# Side-chain requirements for a minibinder against H/ACA ribonucleoprotein complex subunit 2

This site on H/ACA ribonucleoprotein complex subunit 2 poses a mixed chemical problem. Exposed prolines, isoleucines and valines sit beside acidic side chains, spread across loops and a helical segment. A binder has to cover the nonpolar surface while leaving nearby carboxylates with either water or a polar partner. All effects on binding described here are estimated from modeled structures, and none has been tested experimentally.

Target sequence: MSSSESESEAPKKLFLSPIAKPLADPKLTLKLLKLVKKASKDKKISRGVKEVVKQVKKTKDSSRNKNRICIIAGDVSPIDVISHIPVLLEESGIKYIYVPSKESLGTASSTKRPTSIALVDLDNDSEHKKLLSQCLEKIPAVSI

Starting 74-residue minibinder: GREEELERYYIENRGLLYEIFKIYYKRRGKSYEEMLKDFKIVDEEYIKTIKREGDLEEQKRRFEPVKEALKALQ

Predicted complex (target, then binder):
Amino acid sequence: MSSSESESEAPKKLFLSPIAKPLADPKLTLKLLKLVKKASKDKKISRGVKEVVKQVKKTKDSSRNKNRICIIAGDVSPIDVISHIPVLLEESGIKYIYVPSKESLGTASSTKRPTSIALVDLDNDSEHKKLLSQCLEKIPAVSI
Amino acid sequence: GREEELERYYIENRGLLYEIFKIYYKRRGKSYEEMLKDFKIVDEEYIKTIKREGDLEEQKRRFEPVKEALKALQ
């Protein structure tokens, strides 16, 4: 409807739970969103909590993980809705990172609706694998 | 009433979030005390969100995937 009134409510502060890590800095965020956009055009993206969980459970073969990255929006509220995702992804060996805005993630994935989570899943011969590799190497090591 | 039902739902969902925190912190070798400290921070933010929204049916819908994920994770 009318979205010109972007809200007179106080700006929502981005609350990041202690487990909502790592968060991409602005430069990496732009690179991640570019990757999402390219993957979306190639129809190599799954978006939404339900679809991503289904894809993660469907493929147990870790050999695909080099072609995957999961991008999670940091401003999802309530945070408990998405808090199980890092645990699931770590169990499956899929790399992930948070970006600040579900609106930006939605736009990058070719939708007008906010997108809480996107799984990029490229083919072995994708022309975007170099960009994916650049994003993956910038993810801070989190496993301790 | 409706407030009682919302509080009961919050208690249940808080428990689910607690279980996720236990798994997360155990994987990282973190102490129980550190987990509790961080969980308290999240719980305080969660209760603010629940009070602000107050839509019990929406909260039930949002939490169903979390319940399923916990069953699968053990």

The binder meets the site with three helices. Helix 1 spans the target from Ile19 to Val87 and Glu90, helix 2 covers the target loops bearing Phe15, Pro18 and Pro78, and helix 3 runs past target Asp80 and His84. Each round mutates the template, meaning the best design so far, and is judged against it.

## Round 1: R27K

R27K, in helix 1, is predicted to diminish binding and is not kept. Binder Arg27 forms salt bridges with target Glu90 and Glu91 and a hydrogen bond to the backbone of target Val87. The lysine variant cannot be placed reliably on the target. Since the charge is preserved, arginine's broad, hydrogen-bonding guanidinium group may be what matters.

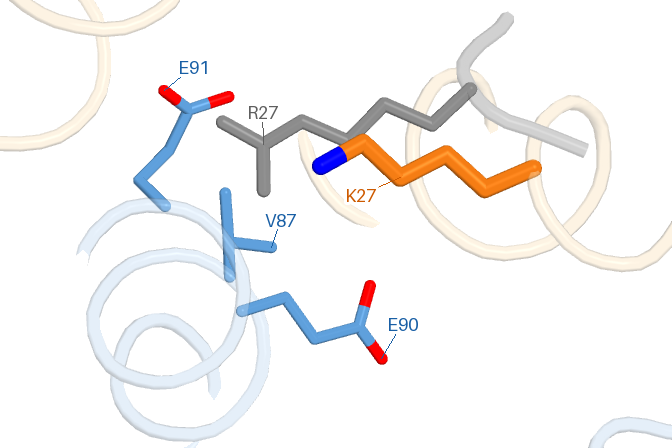
R27K near target Val87, Glu90 and Glu91, with the old side chain in gray, the new one in orange and target residues in blue. These views use one predicted model apiece and draw its polar contacts as dashes; the discussion ignores those that don't recur across predictions.

## Round 2: V42S

With V42S in helix 2, the design is predicted to bind far worse, so valine stays. Binder Val42 rests against target Pro18 and Ile79, whereas the serine variant has no dependable binding arrangement. A small hydroxyl-bearing side chain probably covers these nonpolar residues poorly and is costly to remove from water.

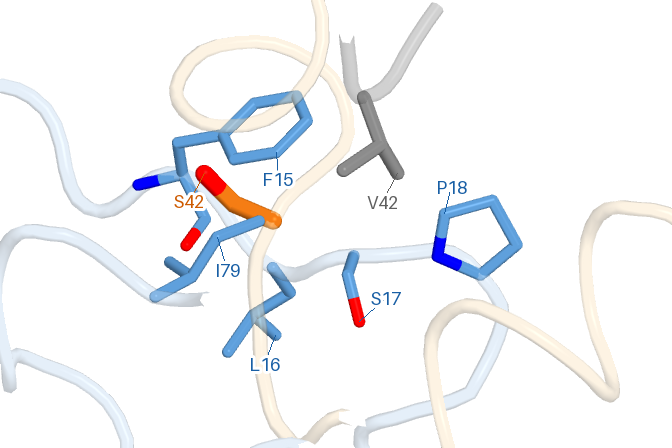
V42S laid onto the earlier design's pose, near target Phe15, Pro18 and Ile79.

## Round 3: T49I

The helix 2 mutation T49I is predicted to boost binding and enters the template. Both side chains touch target Pro78, but isoleucine offers its ring more hydrocarbon. Elsewhere, binder Arg62 gains a salt bridge with target Asp80 and binder Arg27 settles against target Glu90, while binder Tyr24 loses contact with target Val87. The benefit could be local or could arise from these adjustments.

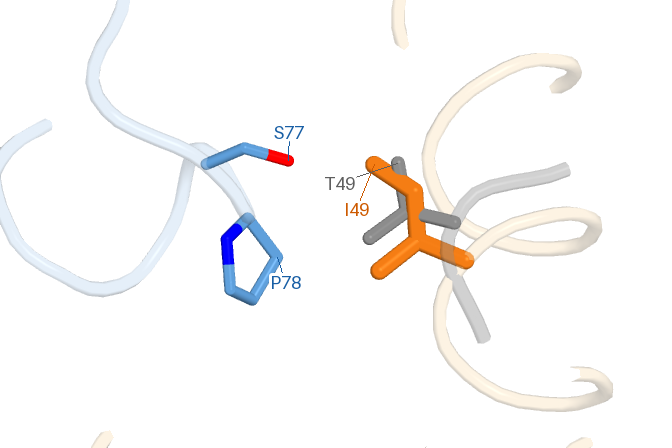
T49I beside target Ser77 and Pro78.

## Round 4: F63Y

The F63Y variant underperforms in silico and is set aside. Binder Phe63, in helix 3, lies against target Asp80, but tyrosine makes no lasting target contact. Neighboring binder residues Arg62 and Pro65 also lose packing against target Asp80 and His84, respectively. The added hydroxyl may disturb how this helix sits.

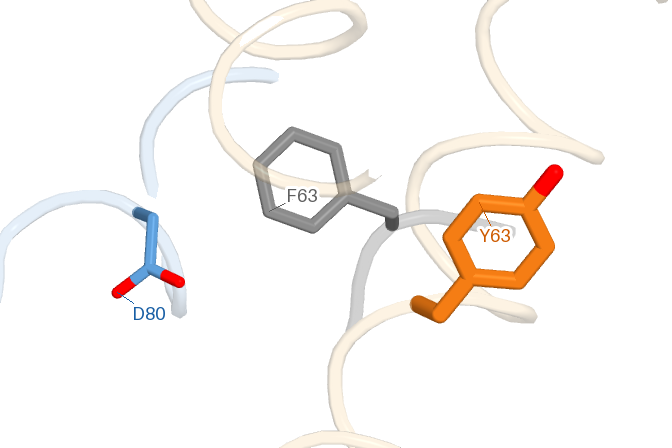
F63Y beside target Asp80.

## Round 5: R28N

R28N is expected to give a weaker binder, leaving the template unchanged. From helix 1, binder Arg28 forms a salt bridge with target Glu90 and a hydrogen bond with target Tyr96. Asparagine only grazes target Glu90, Val142 and Ser143. Shorter and uncharged, it seems unable to replace arginine's polar interactions.

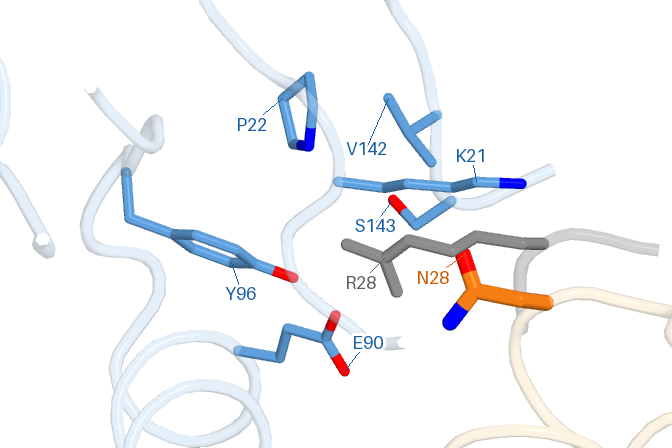
R28N among target Lys21, Glu90, Tyr96, Val142 and Ser143.

## Round 6: Y24F and R28V

Together, Y24F and R28V in helix 1 are predicted to diminish binding, and neither is retained. Binder Tyr24 touches target Ile19 and Pro86 and hydrogen-bonds to the target backbone at Ile19 and Lys21. Phenylalanine loses those bonds but adds contact with target Val87 and Tyr96. Binder Val28 meets target Val142 in place of arginine's links to Glu90 and Tyr96.

Binder Arg27 also loses its salt bridge to target Glu90. New bridges from binder Glu34 and Asp38 to target Lys21 apparently do not compensate, although the effects of the two mutations cannot be separated.

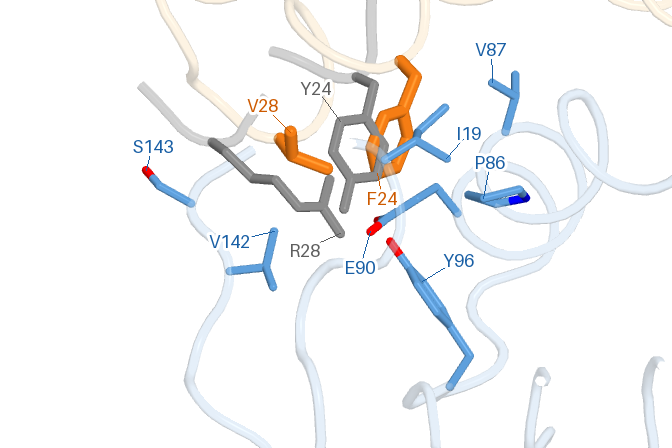
Y24F and R28V with target Ile19, Pro86, Val87, Glu90, Tyr96 and Val142.

## Round 7: E45S

A design carrying E45S in helix 2 is predicted to bind worse and is dropped. Serine, like glutamate, touches target Phe15. The losses appear in helix 1, where binder Ile20, Ile23 and Tyr25 disengage from target His84, Val87 and Ile19, respectively. The local contact does not explain this distant effect.

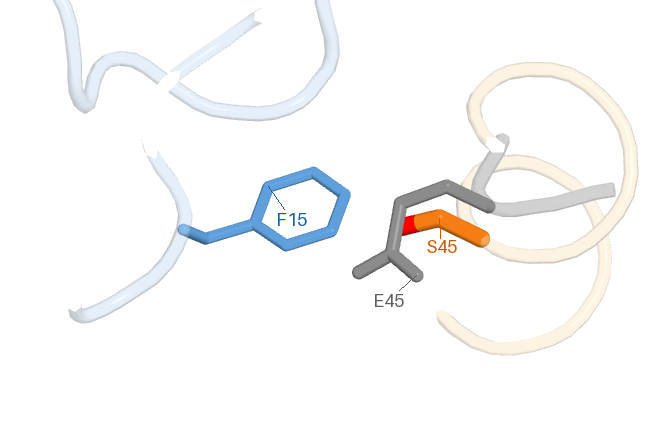
E45S beside target Phe15.

## Round 8: Y25M

Y25M underperforms by a wide margin in silico, so the template keeps tyrosine. Binder Tyr25, in helix 1, leans on target Ile19, while the methionine variant's position on the target is uncertain. A rigid aromatic ring may provide support that a flexible chain cannot.

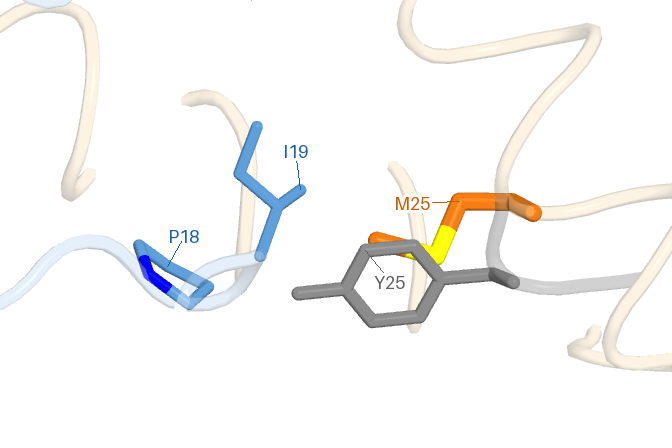
Y25M near target Pro18 and Ile19.

## Round 9: Y46F

The Y46F variant is expected to be a weaker binder and is not adopted. Binder Tyr46, in helix 2, contacts target Pro78 and Asp80 and hydrogen-bonds to the latter. Phenylalanine touches target Ser77 and Pro78 but leaves Asp80, as does binder Leu17, and binder Val42 loses target Ile79. The tyrosine hydroxyl likely helps anchor the binder at this carboxylate.

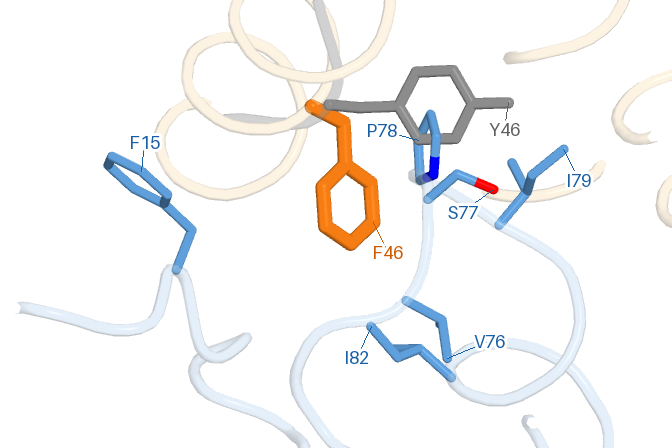
Y46F with the old binder laid onto the new pose, near target Ser77, Pro78 and Ile79.

## Round 10: E45L

E45L is predicted to diminish binding sharply, and glutamate remains. Leucine might seem a natural partner for target Phe15, which binder Glu45 touches, yet the variant yields no trustworthy complex. Because serine also falls short, glutamate's combination of length and charge may matter, though the contacts do not show how.

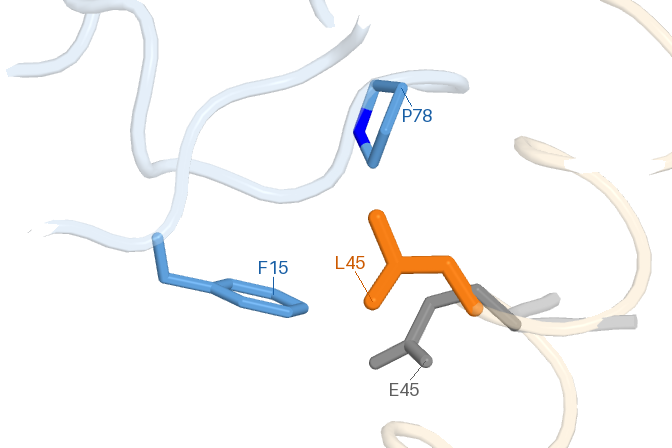
E45L near target Phe15 and Pro78.

## Round 11: P65A

With P65A in helix 3, the design is predicted to bind far better and becomes the template. Binder Pro65 sits against target His84, which alanine only brushes, while binder Leu73 gains contact with target Leu88. These small changes hardly account for so large an effect. Proline lacks the backbone amide hydrogen used in helical bonding, so alanine plausibly allows a more regular helix.

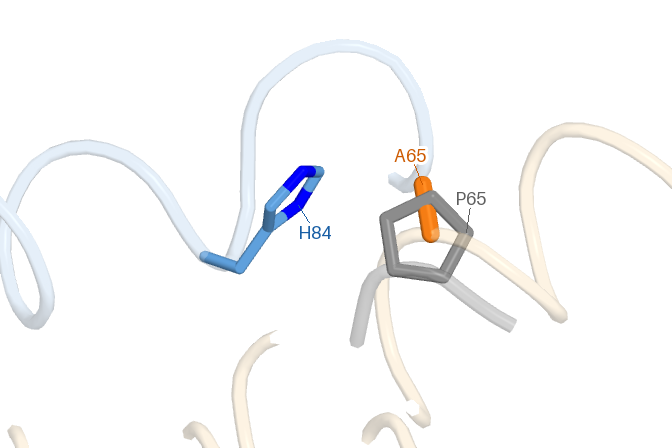
P65A beside target His84.

## Round 12: V66S

V66S is expected to produce a much weaker binder and is discarded. Binder Val66, in helix 3, contacts target His84, whereas serine hydrogen-bonds to target Asp80 and the binder shifts. Some new contacts form, but binder Ile20 loses target His84, binder Ile23 loses target Val87, and binder Arg27 gives up its bond to the target backbone. The new hydrogen bond appears to be a poor trade for the original nonpolar fit.

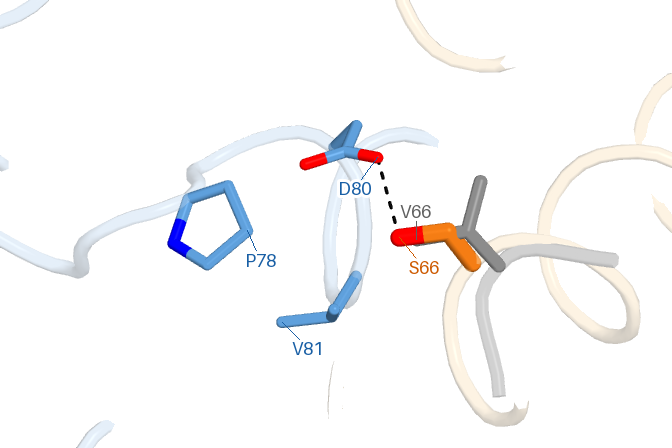
V66S with the old binder laid onto the new pose, near target Pro78, Asp80 and Val81.

## Round 13: R62Y and F63V

The helix 3 pair R62Y and F63V underperforms severely in silico, and the template stands. Binder Arg62 lies along target Pro78, Asp80 and Val81 and forms a salt bridge with Asp80. Tyrosine retains only the Val81 contact, and valine does not replace binder Phe63 against Asp80. Binder Tyr46 loses its hydrogen bond as well. Depriving target Asp80 of partners is a likely cause, but neither mutation can be blamed alone.

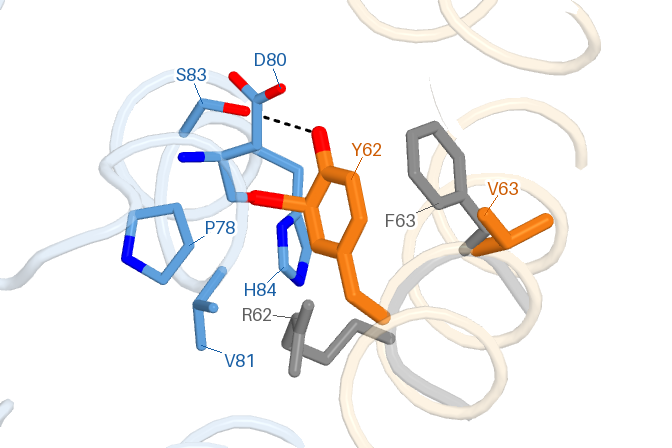
R62Y and F63V with target Pro78, Asp80, Val81 and His84.

## Round 14: Y24L and E64K

Combining Y24L and E64K is predicted to boost binding, and both are carried forward. Binder Leu24 gives up tyrosine's hydrogen bond to the target Ile19 backbone, keeps its packing against Ile19 and Pro86, and adds target Val87, which binder Ile20 now also reaches. Binder Arg28 exchanges its salt bridge with target Glu90 for hydrogen bonds to the target backbone at Ile19 and Lys21. Binder Arg27 loses its backbone bond, and binder Leu73 leaves target Leu88.

Binder position 64, in helix 3, has no persistent target contact as either glutamate or lysine. The contacts therefore point toward Y24L, but a contribution from the charge reversal cannot be excluded.

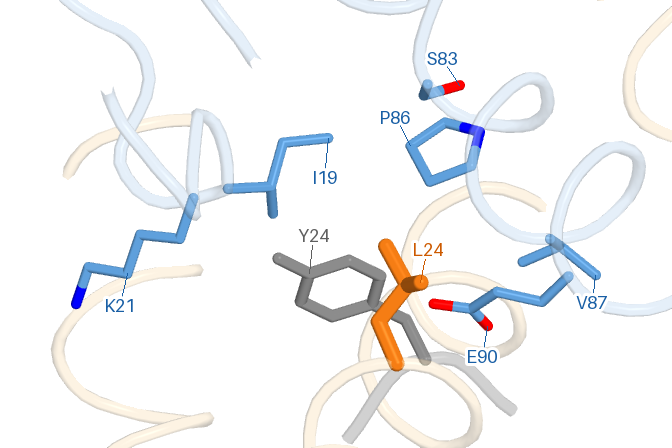
Y24L among target Ile19, Lys21, Pro86, Val87 and Glu90.

## Round 15: I41D and V42P

A variant with I41D and V42P in helix 2 is predicted to bind much worse and is not kept. Binder Ile41 skims target Pro18, and binder Val42 covers target Pro18 and Ile79. Neither replacement engages the target consistently, although binder Phe39 picks up target Pro18 and Ile19 and binder Asp38 pairs with target Lys21. Lost nonpolar cover and helix distortion by proline may both contribute.

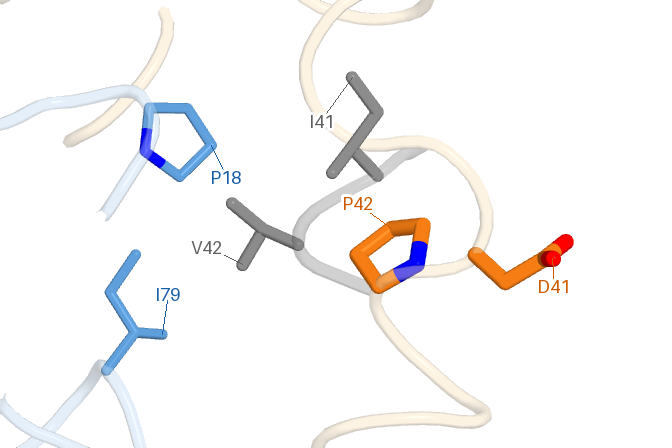
I41D and V42P near target Pro18 and Ile79.

## Round 16: I49T

The reversion I49T is predicted to leave binding about the same, and the template retains isoleucine. Either residue touches target Pro78, and with threonine binder Arg27 regains its hydrogen bond to the backbone of target Val87. The earlier advantage of isoleucine thus seems to depend on the surrounding sequence.

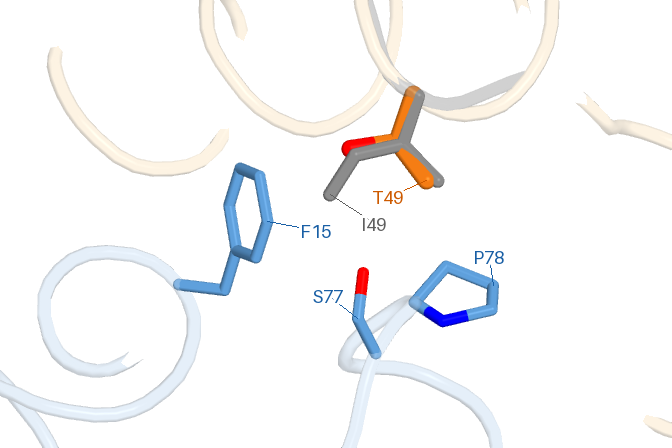
I49T near target Phe15, Ser77 and Pro78.

## The resulting design and what the target favors

The best design is the template from round 14, carrying Y24L, T49I, E64K and P65A. It is predicted to bind far better than the starting design, and its interface is modeled with confidence.

Final sequence: GREEELERYYIENRGLLYEIFKILYKRRGKSYEEMLKDFKIVDEEYIKIIKREGDLEEQKRRFKAVKEALKALQ

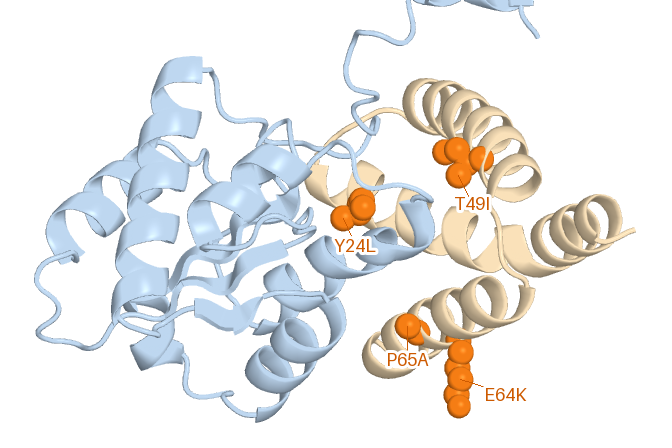
The whole final complex, with the target in pale blue, the binder in pale orange and side chains that differ from the start as orange spheres.

The predictions favor nonpolar cover bordered by specific polar partners. On the binder, Leu24 and Tyr25 cover target Ile19, Val42 covers target Pro18 and Ile79, and Val66 meets target His84. Target Asp80 is best served by the hydroxyl of binder Tyr46, with binder Arg62 and Phe63 alongside. Arginine is preferred at binder position 27, facing target Glu90 and Glu91, and at position 28, reaching target Tyr96 and the loop backbone. Glutamate is favored at binder position 45 and alanine at 65, while position 49 accepts isoleucine or threonine in the final sequence.

The models argue against serine in place of binder Val42 or Val66, methionine at 25, tyrosine at 63, and probably proline within the contacting helices. They also disfavor changes that strip target Asp80 or Glu90 of polar partners.